Substitutions in a minibinder against a bacterial NADH dehydrogenase

A phenylalanine stands out from one helix of our target, its oily ring flanked by acidic side chains. The target is a bacterial NADH dehydrogenase, or one part of it, and the site spreads from this helix across neighbouring strands and loops.

Target sequence: MNSMNNIKEDISKRFENVIFEEVSKQQLSVDMKKDNIHSALAYLKSSGWDQLTFLTCVDWIEIKKFQLVYVLMNWDEGITINLRTEIDRDNPIMDSIISIFPGAEYYERDVHEFFGVNFPGNPNYEKDLFLEIWDDMPPMRKDFDPLAYSKRKFPDREYKAEFIPEGDEL

Starting binder sequence: GRHERFEAVKDEVDPMLAKAFEQLEDMIKYFKDVAANPGGEISEYYSLKAARFERRLNILLRTLEMQAAMN

Backbone model:
């Protein structure tokens, strides 16, 4: 029985309603409910997935969800796990994972600044990490329009009449 | 560049991570397009915002390349 089958079996018996996607022999993606993420991360860390290499967010505006993706690496087994969960876009809250992975603090602050996800348990999640002041919707949301924002913020600026993205310029 | 590096690995990585890369790349392009309009203080403002997104894109790209290399 290989390490991929072992971890899939272990996750399945510990967590309900899990969906697996074997991206490759060395990459496993796991969909689960947000309420199980903290327990799953703690379990995976204790099982050798002790490196959080990235945390990001996908905006699924069409279904009114944000999708958080936690990327974990186990160098001994040579297997990456992408732990994925959906949260409500209109009230986006996800408990901070810094108690498990302290390095997540800055990823959570970025996701907050760019998508507007709230991370209770991160003492600094509302502080701008590298932005000065941002006074409009979070800019990684798919309904954010940078040109419209610029025209609201700097109405006296001259704008190109044909500022429309095309496939072979800019 | 980054887009070519992404294209080289996008079919070997988690499709949701690939989607996250595409969304971030699109936002960077749009912010740079806005920054390329009249120069001065306003253009620097947008260039600084784009630089924030570019650092995140670089980290994500390296993550994707690491995943693909392990396959």
């Amino acid at each position: 029985m290989n390490s991929m089958n072992n971890i899939k079996e272990d996750i399945s018996k510990r967590f309900e309603n899990v969906i697996f996607e074997e991206v490759s022999k060395q990459q496993l993606s796991v969909d689960m409910k947000k309420d199980n993420i903290h327990s799953a991360l703690a379990y995976l860390k204790s099982s050798g997935w002790d490196q959080l290499t990235f945390l990001t967010c996908v905006d699924w505006i069409e279904i009114k969800k944000f999708q958080l993706v936690y990327v974990l690496m186990n160098w001994d087994e040579g297997i990456t796990i992408n732990l994925r969960t959906e949260i409500d876009r209109d009230n986006p809250i996800m408990d901070s994972i810094i108690s498990i992975f302290p390095g997540a603090e800055y990823y959570e602050r970025d996701v907050h600044e760019f998508f507007g996800v709230n991370f209770p348990g991160n003492p600094n999640y509302e502080k701008d990490l590298f932005l000065e002041i941002w006074d409009d919707m979070p800019p990684m949301r798919k309904d954010f329009d940078p040109l419209a924002y610029s025209k609201r913020k700097f109405p006296d600026r001259e704008y190109k009449a044909e500022f429309i993205p095309e496939g072979d310029e800019l | 560049g980054r887009h070519e590096r992404f294209e080289a690995v996008k079919d070997e990585v988690d499709p949701m991570l690939a989607k996250a890369f595409e969304q971030l790349e699109d936002m960077i392009k749009y912010f740079k397009d806005v920054a390329a309009n009249p120069g001065g203080e306003i253009s620097e403002y947008y260039s600084l915002k784009a630089a924030r997104f570019e650092r995140r894109l670089n980290i994500l790209l390296r993550t994707l390349e690491m995943q693909a290399a392990m396959n």

That phenylalanine is the target's Phe114, and the 71-residue binder lays its second and third helices across the site. Every structure here is computed, and every verdict on binding comes from a predicted interface, not a measurement. Each step makes one or more substitutions in the template, meaning the best binder so far.

1. Binder Val13, in a loop, only grazes target Val23 and Gln27, so what comes of changing Val13 to Leu? Predicted binding is weaker, and valine stays. Leucine grazes the same residues. Elsewhere some contacts form and others go, including the hydrogen bond from binder Gln23 to the backbone of target Asp59. The contacts at position 13 itself do not explain the result.

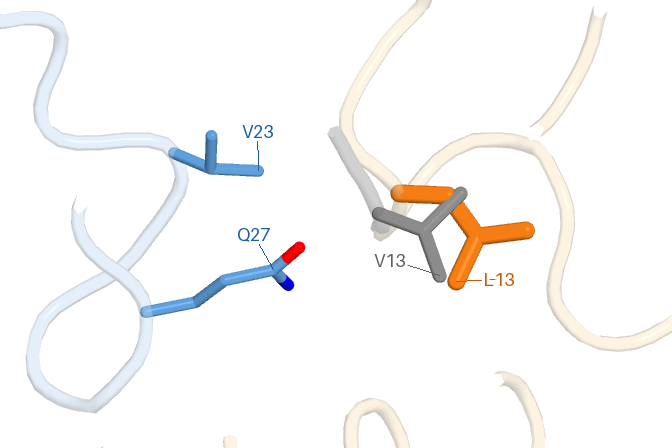
Val13 to Leu beside target Val23 and Gln27, with the old side chain gray, the new one orange and the target's residues blue. Here and below, any dashes link polar atoms that lie close in one sampled model; the discussion ignores those that don't recur across predictions.

2. Binder Pro15 rests on target Glu21, while binder Tyr45 hydrogen-bonds to target Tyr149 and leans on Phe154. What if we combine Pro15 to Lys with Tyr45 to Lys? Predicted affinity is far lower, and the template stands. The variant cannot be placed reliably on the target, so we have no new contacts to read, and either lysine or both could be responsible.

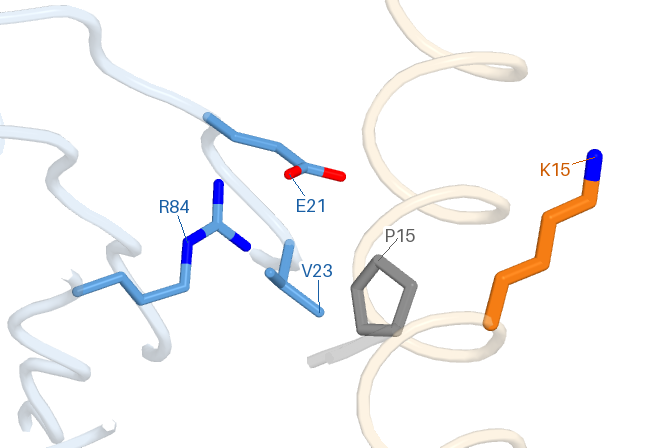
Pro15 to Lys near target Glu21, Val23 and Arg84, with the variant laid onto the earlier design's pose.

3. Binder Phe31 lies against target Trp134, Pro139 and Phe144, and binder Arg56 touches target Phe114 while forming a salt bridge with Asp110. How do Phe31 to Tyr and Arg56 to Met fare together? The pair is predicted to boost binding and enters the template. The pose shifts, leaving Tyr31 without a steady partner, while Met56 settles against target Phe54, Thr56 and Phe114. A flexible, uncharged chain plausibly suits that aromatic patch better than arginine, though the two substitutions cannot be judged separately.

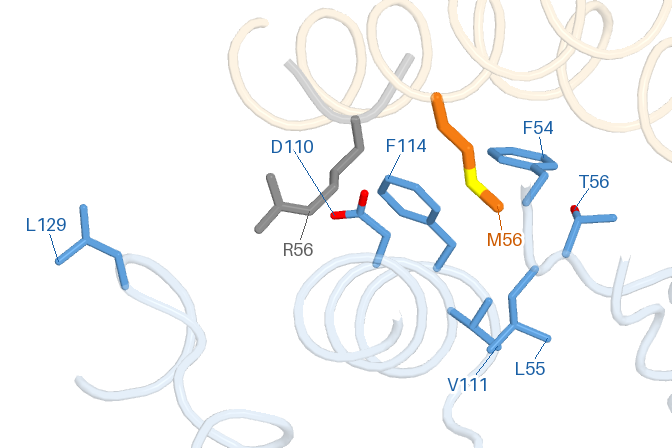
Arg56 to Met among target Phe54, Thr56, Asp110 and Phe114.

4. Binder Phe53 now packs against target Phe114. What happens when Phe53 to Ala removes its ring? Predicted binding is stronger, and this becomes the template. Alanine still touches target Phe114, binder Tyr31 now reaches it too, and binder Lys49 meets target Phe130. The small side chain probably gives its neighbours room to close in on the target, and alanine is also comfortable in a helix.

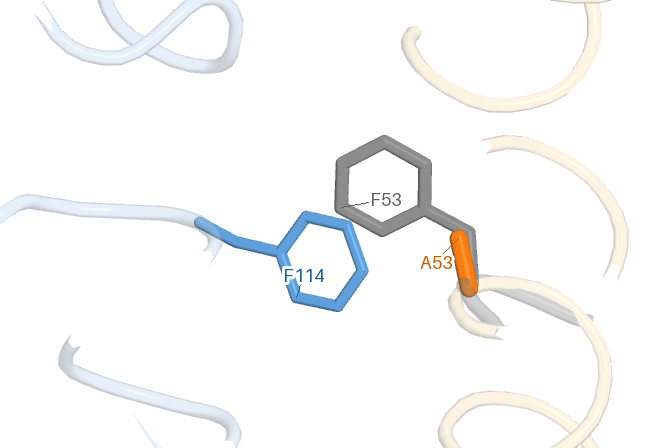
Phe53 to Ala beside target Phe114, with the old binder laid onto the new pose.

5. At the end of the third helix, binder Met70 touches target Met73, Trp75 and Gly78. What does Met70 to Phe do? Predicted affinity is about the same, so methionine remains. The ring keeps target Met73 and Trp75 and trades Gly78 for Gln26, apparently an even exchange.

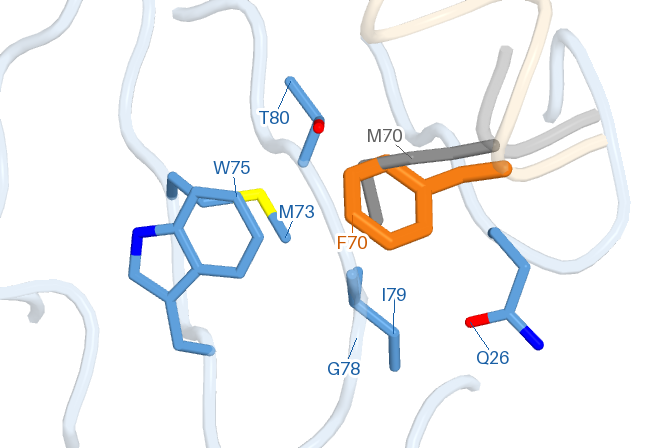
Met70 to Phe near target Gln26, Met73, Trp75 and Gly78.

6. What should we expect from Lys19 to Gln, Tyr31 to Phe, Leu48 to Pro and Arg52 to Ala? Lys19 lies on target Val58 and Trp60, Tyr31 on target Phe114 and Leu48 on target Phe130, while Arg52 pairs with target Asp110 and Glu113 and touches Phe114. This variant is expected to be a weaker binder and is set aside. Gln19 and Phe31 keep the old packing, the latter adding target Pro139, but Pro48 loses contact and Ala52 retains only target Phe114. Proline, which disrupts backbone hydrogen bonding inside a helix, is a likely culprit, though shortening residue 52 may contribute.

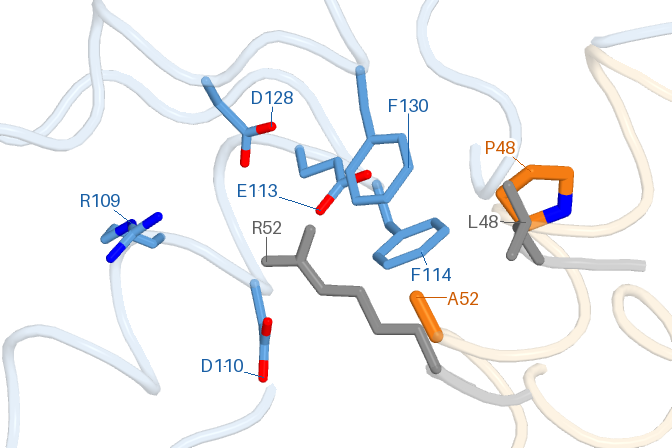
Arg52 to Ala and Leu48 to Pro near target Asp110, Glu113, Phe114 and Phe130.

7. In the second helix, binder Tyr30 leans on Pro146 in a target loop. Does Tyr30 to Trp alter the picture? Predicted binding hardly moves, and the template keeps tyrosine. Tryptophan finds no lasting contact, which suggests that the one it gives up matters little.

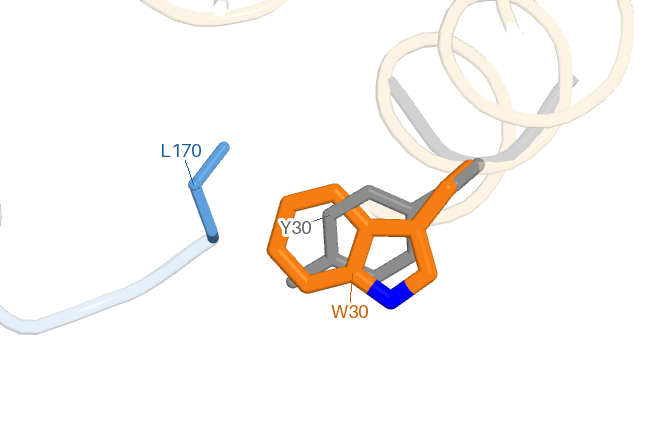
Tyr30 to Trp with target Leu170, the old binder laid onto the new pose.

8. How does the binder take Ala20 to Val, Gly39 to Glu, Lys49 to Leu and Met56 to Tyr? Ala20 skims target Thr56, Cys57 and Val58, and Gly39 sits free in a loop. Lys49 pairs with target Glu113 and touches Phe130, and Met56 lies on target Phe54, Thr56 and Phe114. The set is predicted to diminish binding greatly and is dropped. Yet Val20 packs against target Thr56 and Val58, Glu39 brushes target Arg157, Leu49 adds target Pro139, and Tyr56 hydrogen-bonds to target Thr56 and the Leu55 backbone. Gone are the Lys49 salt bridge, the hold of binder Gln23 on target Asp59, and that of binder Tyr31 on target Phe114. Extra bulk may wedge the surfaces apart, but no single substitution can be blamed.

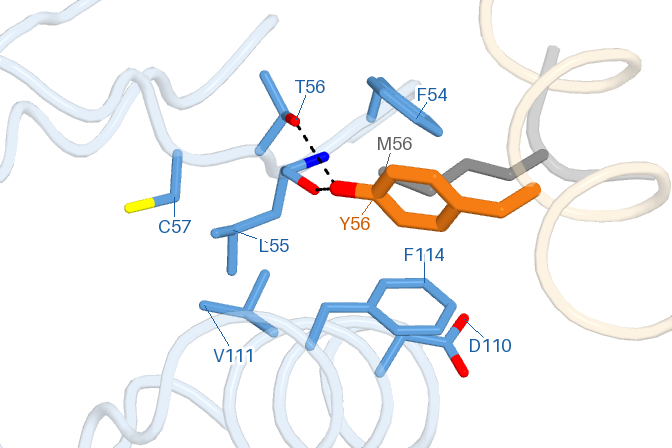
Met56 to Tyr among target Phe54, Leu55, Thr56, Asp110 and Phe114.

9. Return to binder Met70, on target Met73, Trp75 and Gly78. What about a branched chain, Met70 to Ile? Predicted affinity stays about level, and the template is unchanged. The pose shifts, and isoleucine meets target Gln26, Met73 and Trp75, just as phenylalanine does. This spot seems to accept several hydrophobic shapes.

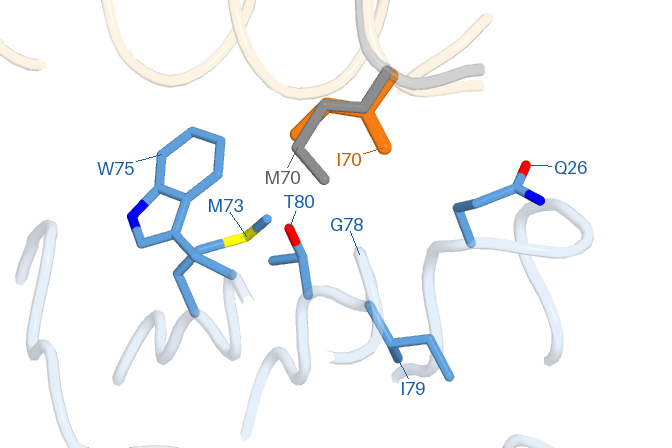
Met70 to Ile near target Gln26, Met73, Trp75 and Gly78.

10. What follows from Glu12 to Asp, Tyr31 to Phe, Arg55 to Glu and Asn71 to Asp? Glu12 has a backbone hydrogen bond with target Gln27, Tyr31 touches target Phe114, Arg55 pairs with target Asp110, and Asn71 hydrogen-bonds to target Ser24 and Gln27. The variant is expected to bind about as well and is not carried forward. Asp12 and Asp71 preserve the hydrogen bonds, and Phe31 the ring contact. Glu55 loses the salt bridge, which therefore looks dispensable in this combination.

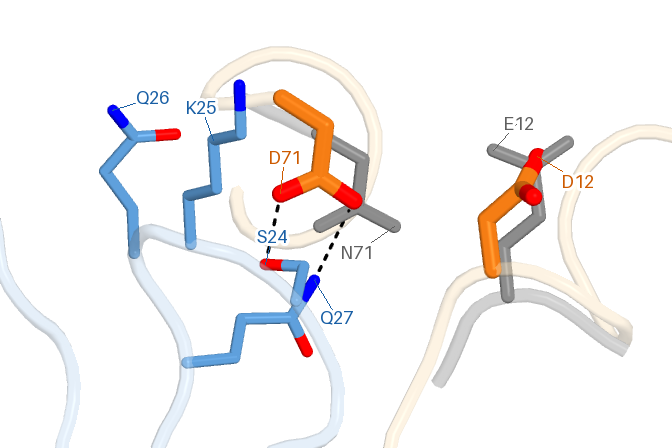
Asn71 to Asp and Glu12 to Asp near target Ser24 and Gln27.

11. Early in the second helix, binder Met16 touches the target's Trp60, Gln67 and Arg84. Where does Met16 to Pro leave us? Predicted binding is much the same, so the template holds. Proline keeps the target's Gln67 and Arg84 but not Trp60. The first turn of a helix does not need the backbone NH that proline lacks, which may explain the contrast with step 6.

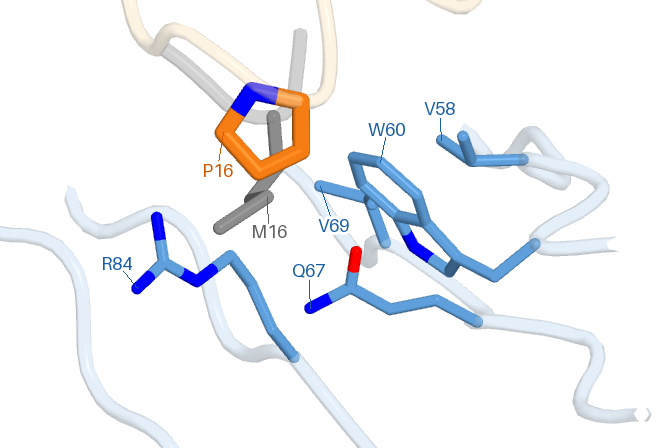
Met16 to Pro beside target Trp60, Gln67 and Arg84.

12. Binder Lys19 lies along target Val58 and Trp60, and binder Tyr46 just reaches target Phe144. What is the effect of Lys19 to Glu with Tyr46 to Phe? There is little change in predicted affinity, and neither is kept. Phe46 has no stable contact, while Glu19 packs where lysine did. Position 19 probably contributes through its carbon chain more than its charge.

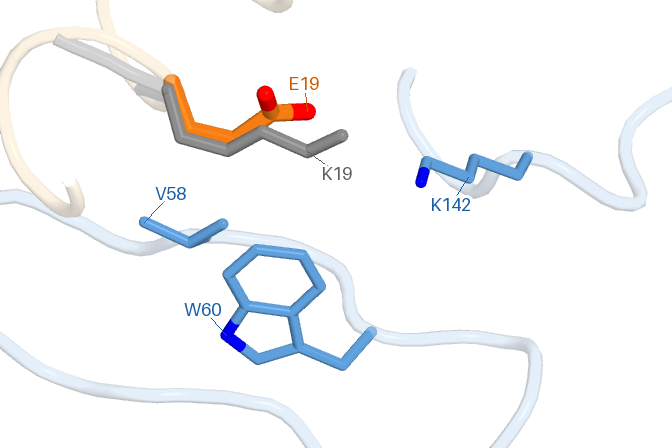
Lys19 to Glu near target Val58, Trp60 and Lys142.

13. Binder Ile42 has no regular partner, whereas binder Arg52 pairs with target Asp110 and Glu113, covers Phe114 and sits near the like-charged Arg109. What do Ile42 to Val and Arg52 to Met bring? Predicted binding is comparable, and the template stays. Val42 meets target Ser150 and Phe154, and Met52 packs against target Glu113 and Phe114 without salt bridges. Packing may be what counts at position 52, or relief of repulsion and new contacts elsewhere may offset the loss.

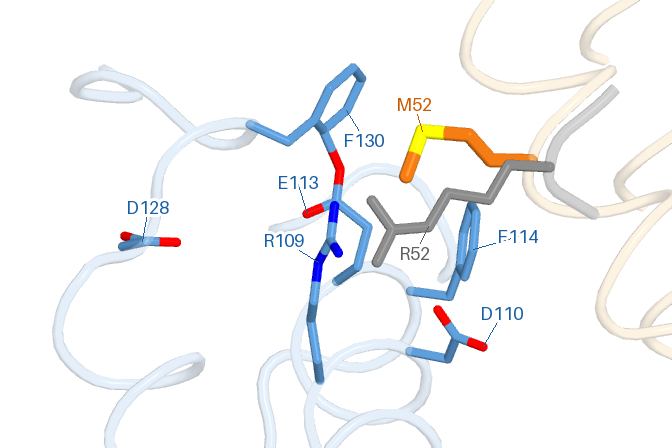
Arg52 to Met among target Arg109, Asp110, Glu113 and Phe114.

14. Given that binder Tyr46 only brushes target Phe144, how does Tyr46 to Trp compare? It leaves predicted affinity essentially unchanged and is not adopted. The larger ring makes no consistent contact. Binder Tyr45, Leu48 and Lys49 all let go of target Phe130, so that patch appears to contribute little.

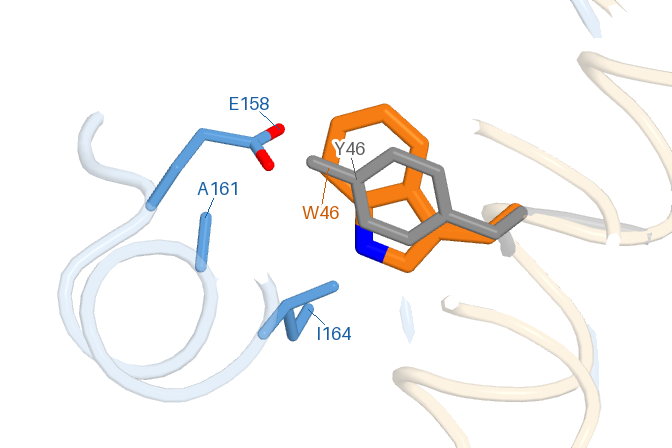
Tyr46 to Trp with target Glu158, Ala161 and Ile164, the old binder laid onto the new pose.

15. What about Met16 to Ile, Tyr31 to Phe, Pro38 to Ser and Ile59 to Gly? Met16 touches the target's Trp60, Gln67 and Arg84, Tyr31 meets target Phe114, Pro38 is a loop residue with no steady partner, and Ile59 rests on target Phe54. Predicted affinity is higher, and all four join the template. Ile16 holds target Trp60 and Arg84, Phe31 keeps target Phe114, Ser38 stays free, and Gly59 scarcely reaches target Phe54. Binder Asp14 now packs against target Val23 and Arg84 instead of Asn82. A snugger fit there is one possible reason, but the contacts single out no substitution.

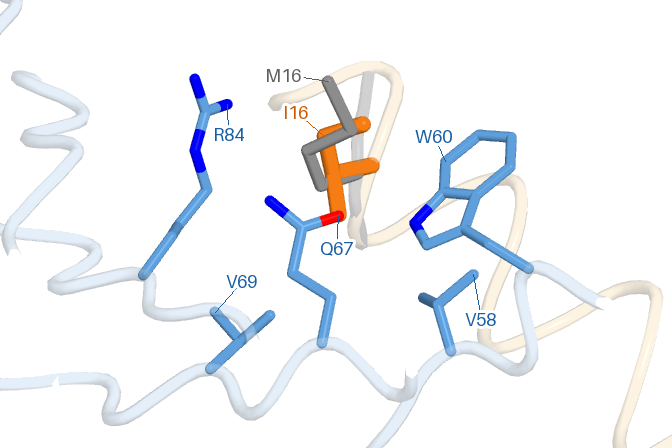
Met16 to Ile beside target Trp60, Gln67 and Arg84.

The best design is that of step 15, with far stronger predicted binding than the start. It carries Met16 to Ile, Pro38 to Ser, Phe53 to Ala, Arg56 to Met and Ile59 to Gly, with position 31 back at phenylalanine.

Final binder sequence: GRHERFEAVKDEVDPILAKAFEQLEDMIKYFKDVAANSGGEISEYYSLKAARAERMLNGLLRTLEMQAAMN

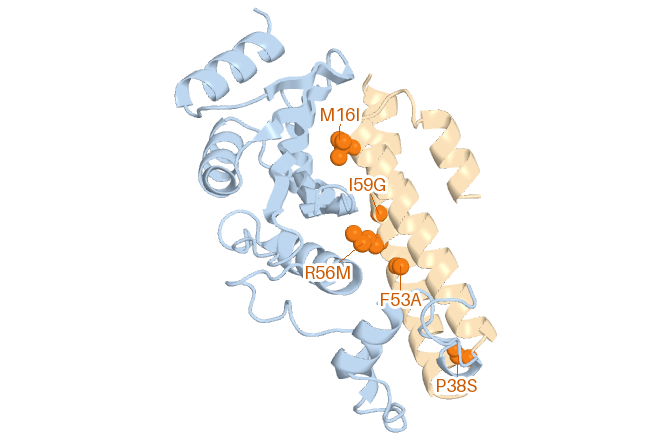
The whole final complex, with the target pale blue, the binder pale orange and the side chains that differ from the start as orange spheres.

What, then, does this target want? The predictions favor a hydrophobic cradle for target Phe114, made of binder Met27, an aromatic ring at 31, a small residue at 53, methionine at 56 and a long side chain at 52. Over the target's strands they favor nonpolar packing from binder Ile16, Leu17 and Leu60, with Met66 and a hydrophobic residue at 70 near the helix end.

The favored design also keeps polar links from binder Asp14 to target Ser29 and Arg84, binder Gln23 to target Asp59, binder Lys49 to target Glu113, and binder Gln67 to target Asn82. Larger rings at binder positions 30 and 46 bring no predicted gain. The predictions argue against leucine at 13 and phenylalanine at 53. On the less certain evidence of combined substitutions, they also argue against lysines at 15 and 45, proline within the third helix, and added bulk at 20 and 56.